# Substitutions in a minibinder against a thioredoxin-dependent peroxiredoxin

The target was a thioredoxin-dependent peroxiredoxin from Pseudomonadota, a member of a family of peroxide-reducing enzymes.

Target sequence: MSIQIGDIAPIFQILLDDGKRITSDFYKNNKNIILYFYPKDNTPGCTMEAENFRDAYEEISSLDTIVIGVSRDSMKSHMNFKKKYQLPFNLIADIESDVVQKYNVLIEKSMFNKTYMGIDRSTFLIDKAGIVRKIWRNVKVTNHVSSVIEEIKQLKL

Starting binder, 88 residues: LNVAKLTDAELRAAINRERDEFIWEYGLGDVPDLNMIISELEGFIRQIEAAGLDHTQAYRRAQEVLASFRRARARARAEEARRHHHHQ

Co-folded model of the target and the binder:
């Protein structure tokens, strides 16, 4: 059953910079969450998307909203990615594919004639009640962050 | 992709699309990813050859893209060797 607008967002764990582990429930009644999924650290598309969220982060924060990125890269890779591009938000190392499966972002992709399961670039807007309010799938990075910000404003989250 | 059912222009467009999507989503710095696309492109080239299309512009384009990925792999391997220092 695919996740839909209006669903309770599946709970996920976040390893903070200080080593503390929290769940997404930590933000309930306090922050909206932009949860975005990307295929791989340090690639052109994924770097631009992360930089766009970074560059808009003050505006996003002013809307009581945080950003969390998810890929299947290791935590070591994420820490290097965050340091290299000065990303002010947390990245989840979903090595076991737990979060990507719960959010239905593994899709069949092809590489010439070989098929494989890969991450569909996606974004979920989760409100302060923990409810999914908007889903973007097959995201094209250009203008995506501004579209997410406009949706937060239109929904008056 | 069915190489026998596509025009030369359609095959070239597909090859370019696959290259561009790979570079955008995976980059050119990870040897395992490059091994995968190289292996699949090698297989695709063999299908073009088996279909008798090894004289076409699509075939030449596939060979160009393969060479480009092989150069990227050589660069990525050299970068890995630099980081590991050879004294394990």
């Amino acid at each position: 059953m695919s996740i839909q607008i209006g669903d309770i967002a599946p709970i996920f764990q976040i390893l903070l910079d200080d080593g503390k582990r929290i769940t997404s429930d930590f933000y309930k009644n306090n922050k909206n969450i932009i949860l975005y999924f990307y295929p791989k650290d340090n690639t052109p598309g994924c770097t631009m998307e992360a930089e766009n969220f970074r560059d808009a982060y003050e505006e996003i924060s002013s809307l009581d909203t945080i950003v969390i990125g998810v890929s299947r890269d290791s935590m070591k890779s994420h820490m290097n990615f965050k340091k290299k591009y000065q990303l002010p938000f947390n990245l989840i190392a979903d090595i076991e594919s737990d979060v990507v499966q719960k959010y239905n972002v593994l899709i069949e992709k092809s590489m010439f004639n070989k098929t494989y399961m890969g991450i569909d670039r996606s974004t979920f807007l989760i409100d302060k009640a923990g409810i999914v309010r908007k889903i973007w799938r097959n995201v094209k990075v250009t203008n995506h962050v501004s579209s997410v910000i406009e949706e937060i404003k239109q929904l008056k989250l | 992709l069915n190489v026998a059912k596509l025009t030369d222009a359609e095959l070239r467009a597909a090859i370019n699309r696959e290259r561009d999507e790979f570079i955008w989503e995976y980059g050119l710095g990870d040897v395992p990813d490059l091994n995968m696309i190289i292996s699949e492109l090698e297989g695709f080239i063999r299908q073009i050859e088996a279909a008798g299309l090894d004289h076409t512009q699509a075939y030449r384009r596939a060979q160009e893209v393969l060479a480009s990925f092989r150069r990227a792999r050589a660069r990525a391997r050299a970068e890995e060797a630099r980081r590991h220092h050879h004294h394990q």

The site on the target had two parts. One was a loop and helix spanning Pro39 to Met48, together with Arg121 and Val141. The other ran from Ser110 to Tyr116, where two strands and their connecting loop presented the hydrophobic side chains of Met111 and Phe112. The binder met both mainly through its first two helices.

All structures and binding effects described here were predicted by computation, and none was measured. Each design made one substitution in the incumbent, the best design up to that point.

1. The predicted verdict on p.Glu18Gln was reduced binding. In the binder's first helix, Glu18 lay against target Phe112 and hydrogen-bonded to its backbone, and glutamine did both as well. Binder Ile15 gained contact with Phe112, while the backbone hydrogen bond from binder Leu1 moved from target Asn113 to Phe112. Since glutamine is close to glutamate in shape, the negative charge may have mattered.

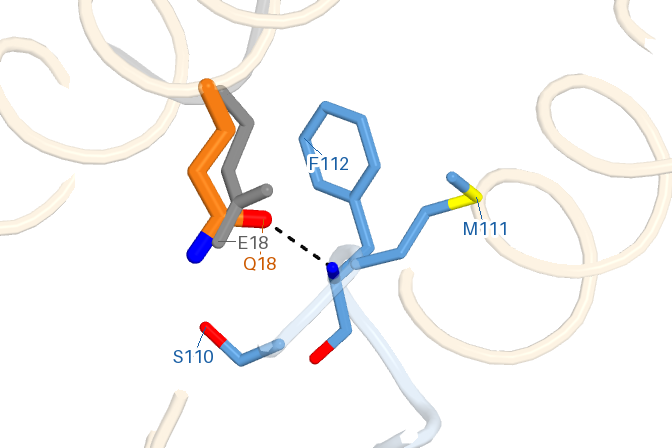
The substitution p.Glu18Gln beside target Ser110, Met111 and Phe112, with the old side chain in gray, the new one in orange and target residues in blue. The close-ups each come from a single predicted structure, whose polar contacts are dashed; a bond that most other predictions lack is treated as absent in the text.

2. The binder bearing p.Ile23Lys was predicted to engage the target about as tightly as the incumbent did. Either side chain at this first-helix position only grazed target Pro44, which probably explains why a charge was tolerated. Binder Tyr26 picked up a contact with target Met111, but the substitution was not kept.

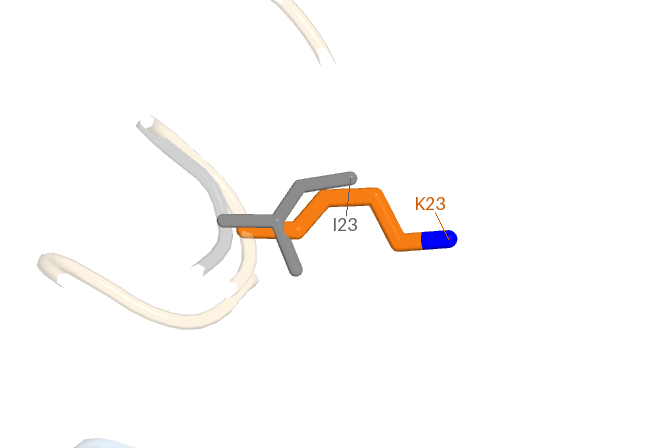
The substitution p.Ile23Lys, with no target residue near enough to be drawn.

3. With p.Tyr26Asn, modelled binding remained essentially unchanged from the incumbent. Tyr26, in the first helix, had hydrogen-bonded to target Tyr116, whereas the shorter asparagine only brushed target Thr43. That hydrogen bond appeared to contribute little in this setting, and tyrosine stayed.

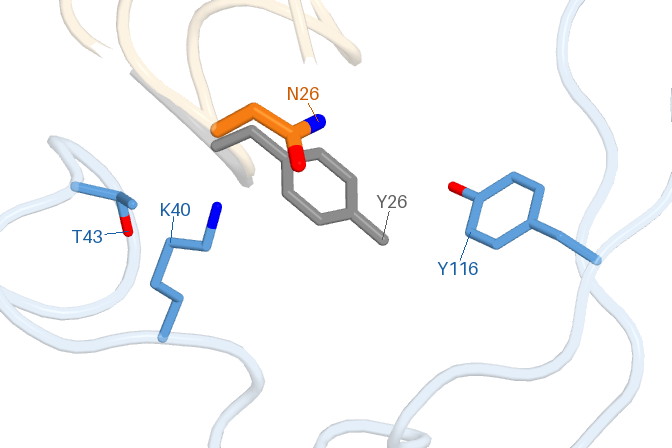
The substitution p.Tyr26Asn with target Lys40, Thr43 and Tyr116.

4. For p.Glu18Leu, the computed verdict was weaker binding. Leucine still rested on target Phe112, but its hydrocarbon side chain could not hydrogen-bond to that residue's backbone. Binder Leu1 again switched from target Asn113 to Phe112. New contacts from binder Ile15 to Phe112, and from binder Glu40 to the backbone of target Lys114, apparently did not make up for the missing carboxylate.

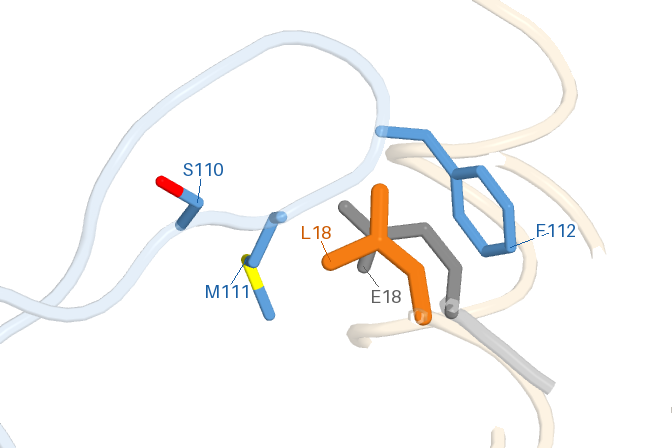
The substitution p.Glu18Leu with target Ser110, Met111 and Phe112.

5. The binder carrying p.Ile37Tyr was expected to hold the target about as tightly as the incumbent did. From the second helix, tyrosine covered target Met111 and Phe112 as isoleucine had, while binder Tyr26 traded its hydrogen bond to target Tyr116 for contact with Pro39. The ring seemed to fit without adding anything, and it was not adopted.

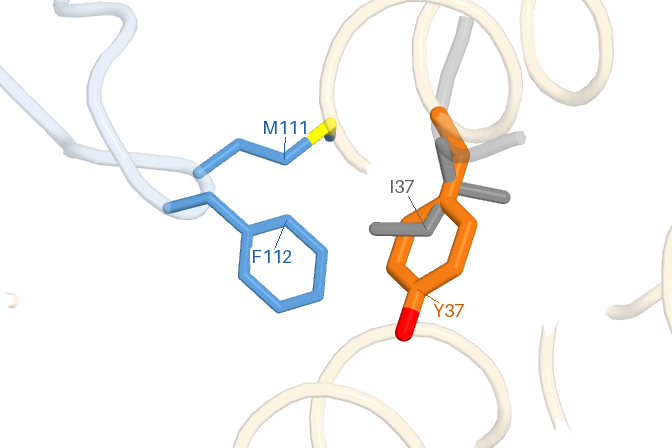
The substitution p.Ile37Tyr with target Met111 and Phe112.

6. With p.Ile15Glu, predicted binding deteriorated sharply. Ile15, in the first helix, had made only glancing contact with target Phe112. The variant could not be placed reliably on the target, so its contacts offered no explanation. One possibility is that a charge disturbed the hydrophobic surroundings of Phe112 or the packing of the binder's own helices.

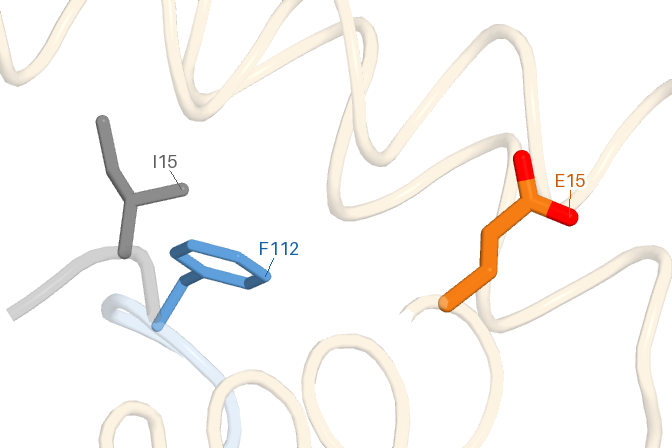
The p.Ile15Glu variant laid onto the earlier design's pose, with target Phe112.

7. The modelled verdict on p.Phe44Met was reduced binding. Phe44, in the second helix, had pressed against target Phe112, and methionine touched both Phe112 and Asn113. Binder Glu18 gained a hydrogen bond to target Ser110, and binder Leu1 shifted from Asn113 to Phe112. Despite the added contacts, a flexible chain may have supported the target's ring less well than a rigid one.

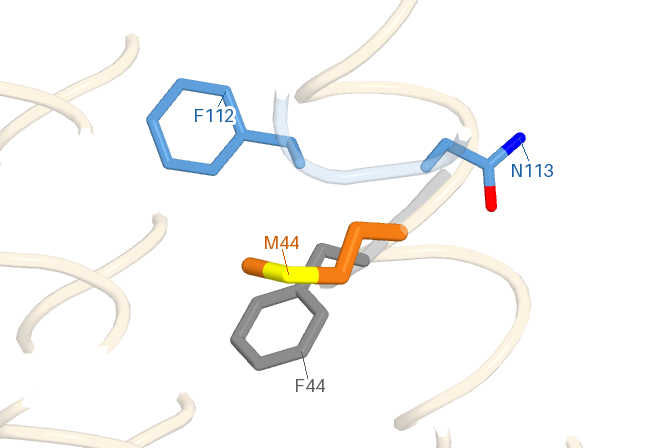
The substitution p.Phe44Met with target Phe112 and Asn113.

8. The binder bearing p.Phe44Leu was computed to bind about as tightly as the incumbent, which stayed in place. Leucine preserved the contact with target Phe112, although binder Gln47 lost its hydrogen bond to target Asn113. Aromaticity therefore seemed dispensable here, with a branched hydrophobic group serving better than the more mobile methionine.

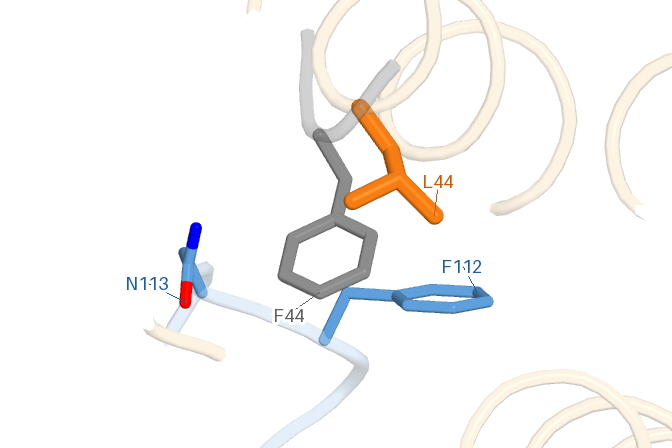
The substitution p.Phe44Leu with target Phe112 and Asn113.

9. With p.Leu41Phe, predicted binding fell relative to the incumbent. Both side chains reached target Phe112 from the second helix, but in the variant binder Ile37, one turn away, no longer did. The larger ring may have crowded a snug arrangement around Phe112.

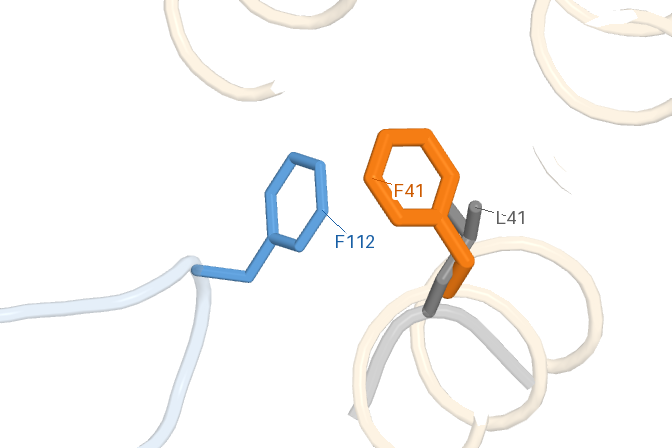
The substitution p.Leu41Phe with target Phe112.

10. The predicted verdict on p.His55Tyr was essentially unchanged binding. Neither residue at this binder loop position made lasting contact with the target, consistent with the neutral result. Histidine was retained.

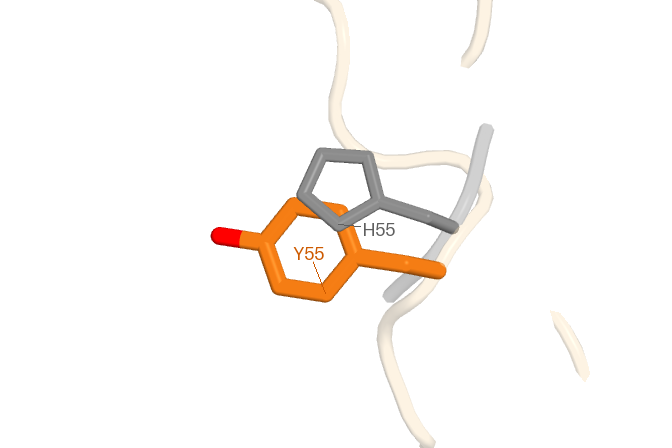
The substitution p.His55Tyr, with no target residue close enough to appear.

11. The binder with p.Glu18Phe was predicted to engage the target less tightly than the incumbent did. The ring touched target Met111 and Phe112 but gave up the hydrogen bond to the Phe112 backbone. Binder Glu40 gained bonds to the backbone of target Asn113 and Lys114. All three replacements of Glu18 removed the charge and cost binder Leu1 its bond to Asn113, and either loss could underlie their shared outcome.

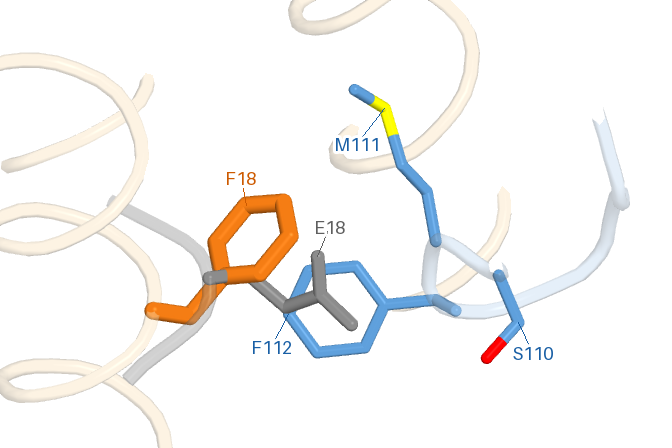
The substitution p.Glu18Phe with target Ser110, Met111 and Phe112.

12. With p.Glu25His, computed binding deteriorated. Glu25, in the first helix, had formed a salt bridge with target Arg121. Histidine replaced this with a hydrogen bond, kept the backbone bond to target Thr43 and touched Pro39, while binder Tyr26 gained contacts with target Pro39 and Lys40. This design alone could not distinguish loss of charge from an awkward fit of the ring.

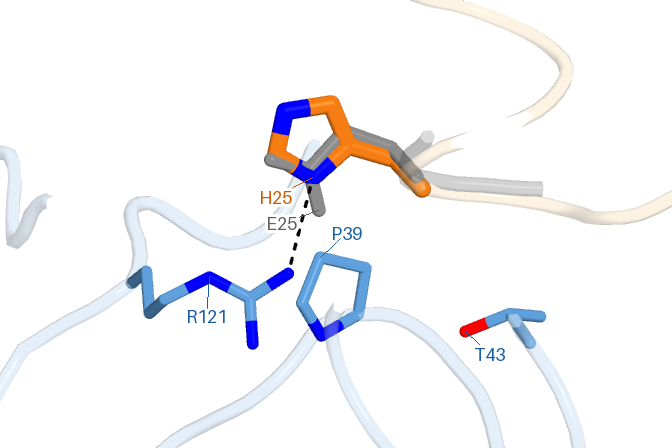
The substitution p.Glu25His with target Pro39, Thr43 and Arg121.

13. The computed verdict on p.Met36Trp was improved binding, and this design became the incumbent. Met36, in the second helix, had touched only target Met111, whereas tryptophan spanned Met111 and Tyr116. Binder Glu21 and Tyr26 also met Met111 as binder Glu40 left it, and binder Phe44 reached target Asn113. The broad indole probably covered the face of the target's strands more fully.

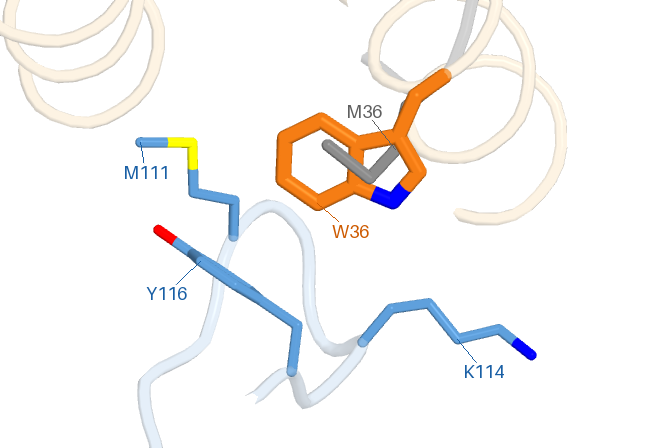
The substitution p.Met36Trp with target Met111, Lys114 and Tyr116.

14. The binder bearing p.Phe44Ala was modelled to engage the target far less tightly than the new incumbent did. Alanine still touched target Phe112 but lost Asn113. Binder Leu1 moved from Asn113 onto Phe112, and binder Glu40 bonded to the backbone of target Lys114. A methyl group probably left Phe112 poorly enclosed, which, alongside the leucine and methionine results, suggested a need for well-shaped hydrophobic bulk.

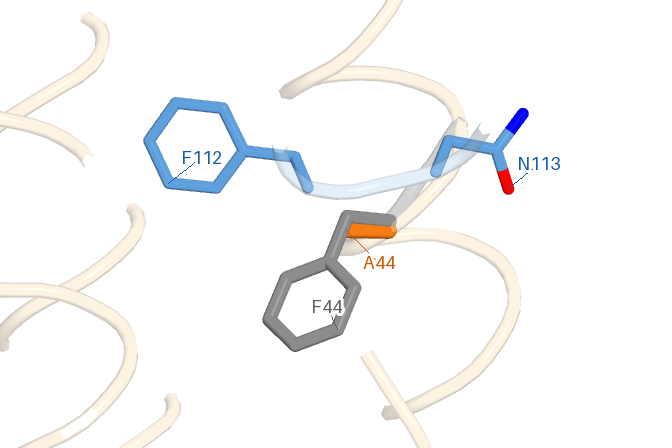
The substitution p.Phe44Ala with target Phe112 and Asn113.

15. With p.Glu25Asn, predicted binding improved, and the substitution was carried forward alongside Trp36. Asparagine touched target Pro39 and hydrogen-bonded to Arg121, replacing the salt bridge and the backbone bond to target Thr43. Binder Tyr26 left target Met111 and Tyr116 for Pro39. The salt bridge thus seemed unnecessary, and histidine's difficulty more likely lay in its size or shape, although it had been tried without Trp36.

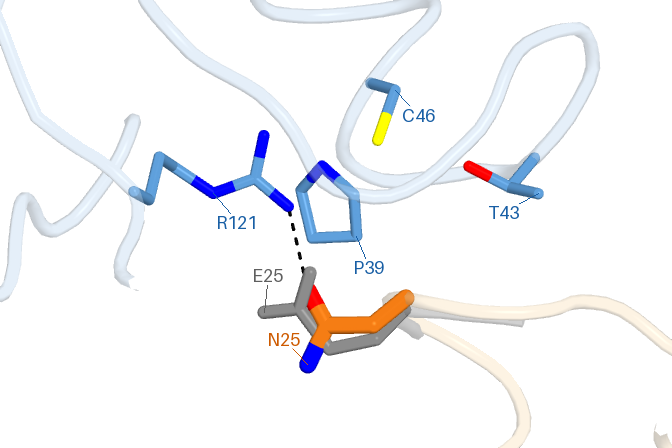
The substitution p.Glu25Asn with target Pro39, Thr43, Cys46 and Arg121.

16. The predicted verdict on p.Glu40Ala was greatly improved binding, making this design the incumbent. Both glutamate and alanine lay against target Lys114 from the second helix. Binder Tyr26 gained contact with target Lys40 and recovered both its Met111 contact and its hydrogen bond to Tyr116. The local contacts did not explain so large an effect. Glutamate had formed no salt bridge with Lys114, so removing it may have relieved crowding or the cost of partly burying a charge.

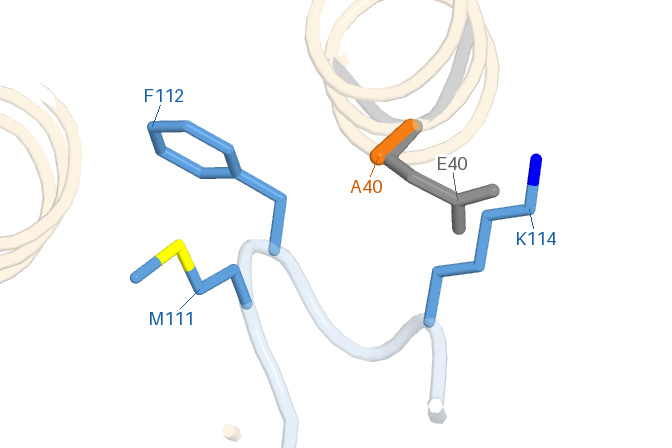
The substitution p.Glu40Ala with target Met111, Phe112 and Lys114.

The best design overall was p.Glu25Asn + p.Met36Trp + p.Glu40Ala, which was predicted to bind far better than the starting binder, with a confidently modelled interface.

Final sequence: LNVAKLTDAELRAAINRERDEFIWNYGLGDVPDLNWIISALEGFIRQIEAAGLDHTQAYRRAQEVLASFRRARARARAEEARRHHHHQ

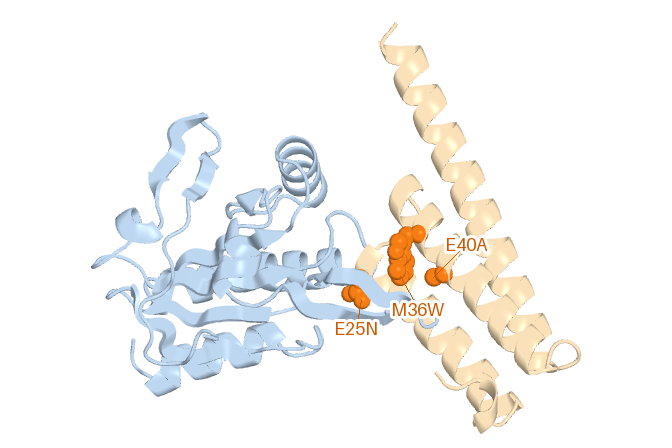
The whole final complex, with the target in pale blue, the binder in pale orange and the side chains of p.Glu25Asn + p.Met36Trp + p.Glu40Ala as orange spheres.

Taken together, the predictions favored a close hydrophobic fit around target Met111 and Phe112. On the binder, this meant tryptophan at position 36, isoleucine or tyrosine at 37, leucine at 41 and phenylalanine or leucine at 44, with Ile15 nearby and Glu18 bonding to the Phe112 backbone. They also favored a small side chain at binder position 40, beside target Lys114, and a compact neutral amide at 25, facing target Arg121.

Other contacts were present in both the starting and final models but went untested. Binder Trp24 lay against target Pro44, Gly45, Met48 and Val141, binder Phe22 rested on target Met111, and binder Asp30 and Asp33 formed salt bridges with target Lys40. Binder positions 23, 26 and 55 each tolerated the one alternative tried.

The predictions weighed most heavily against glutamate at binder position 15 and alanine at 44. They also disfavored uncharged replacements for Glu18, histidine at 25, phenylalanine at 41 and methionine at 44, even where these brought additional contacts.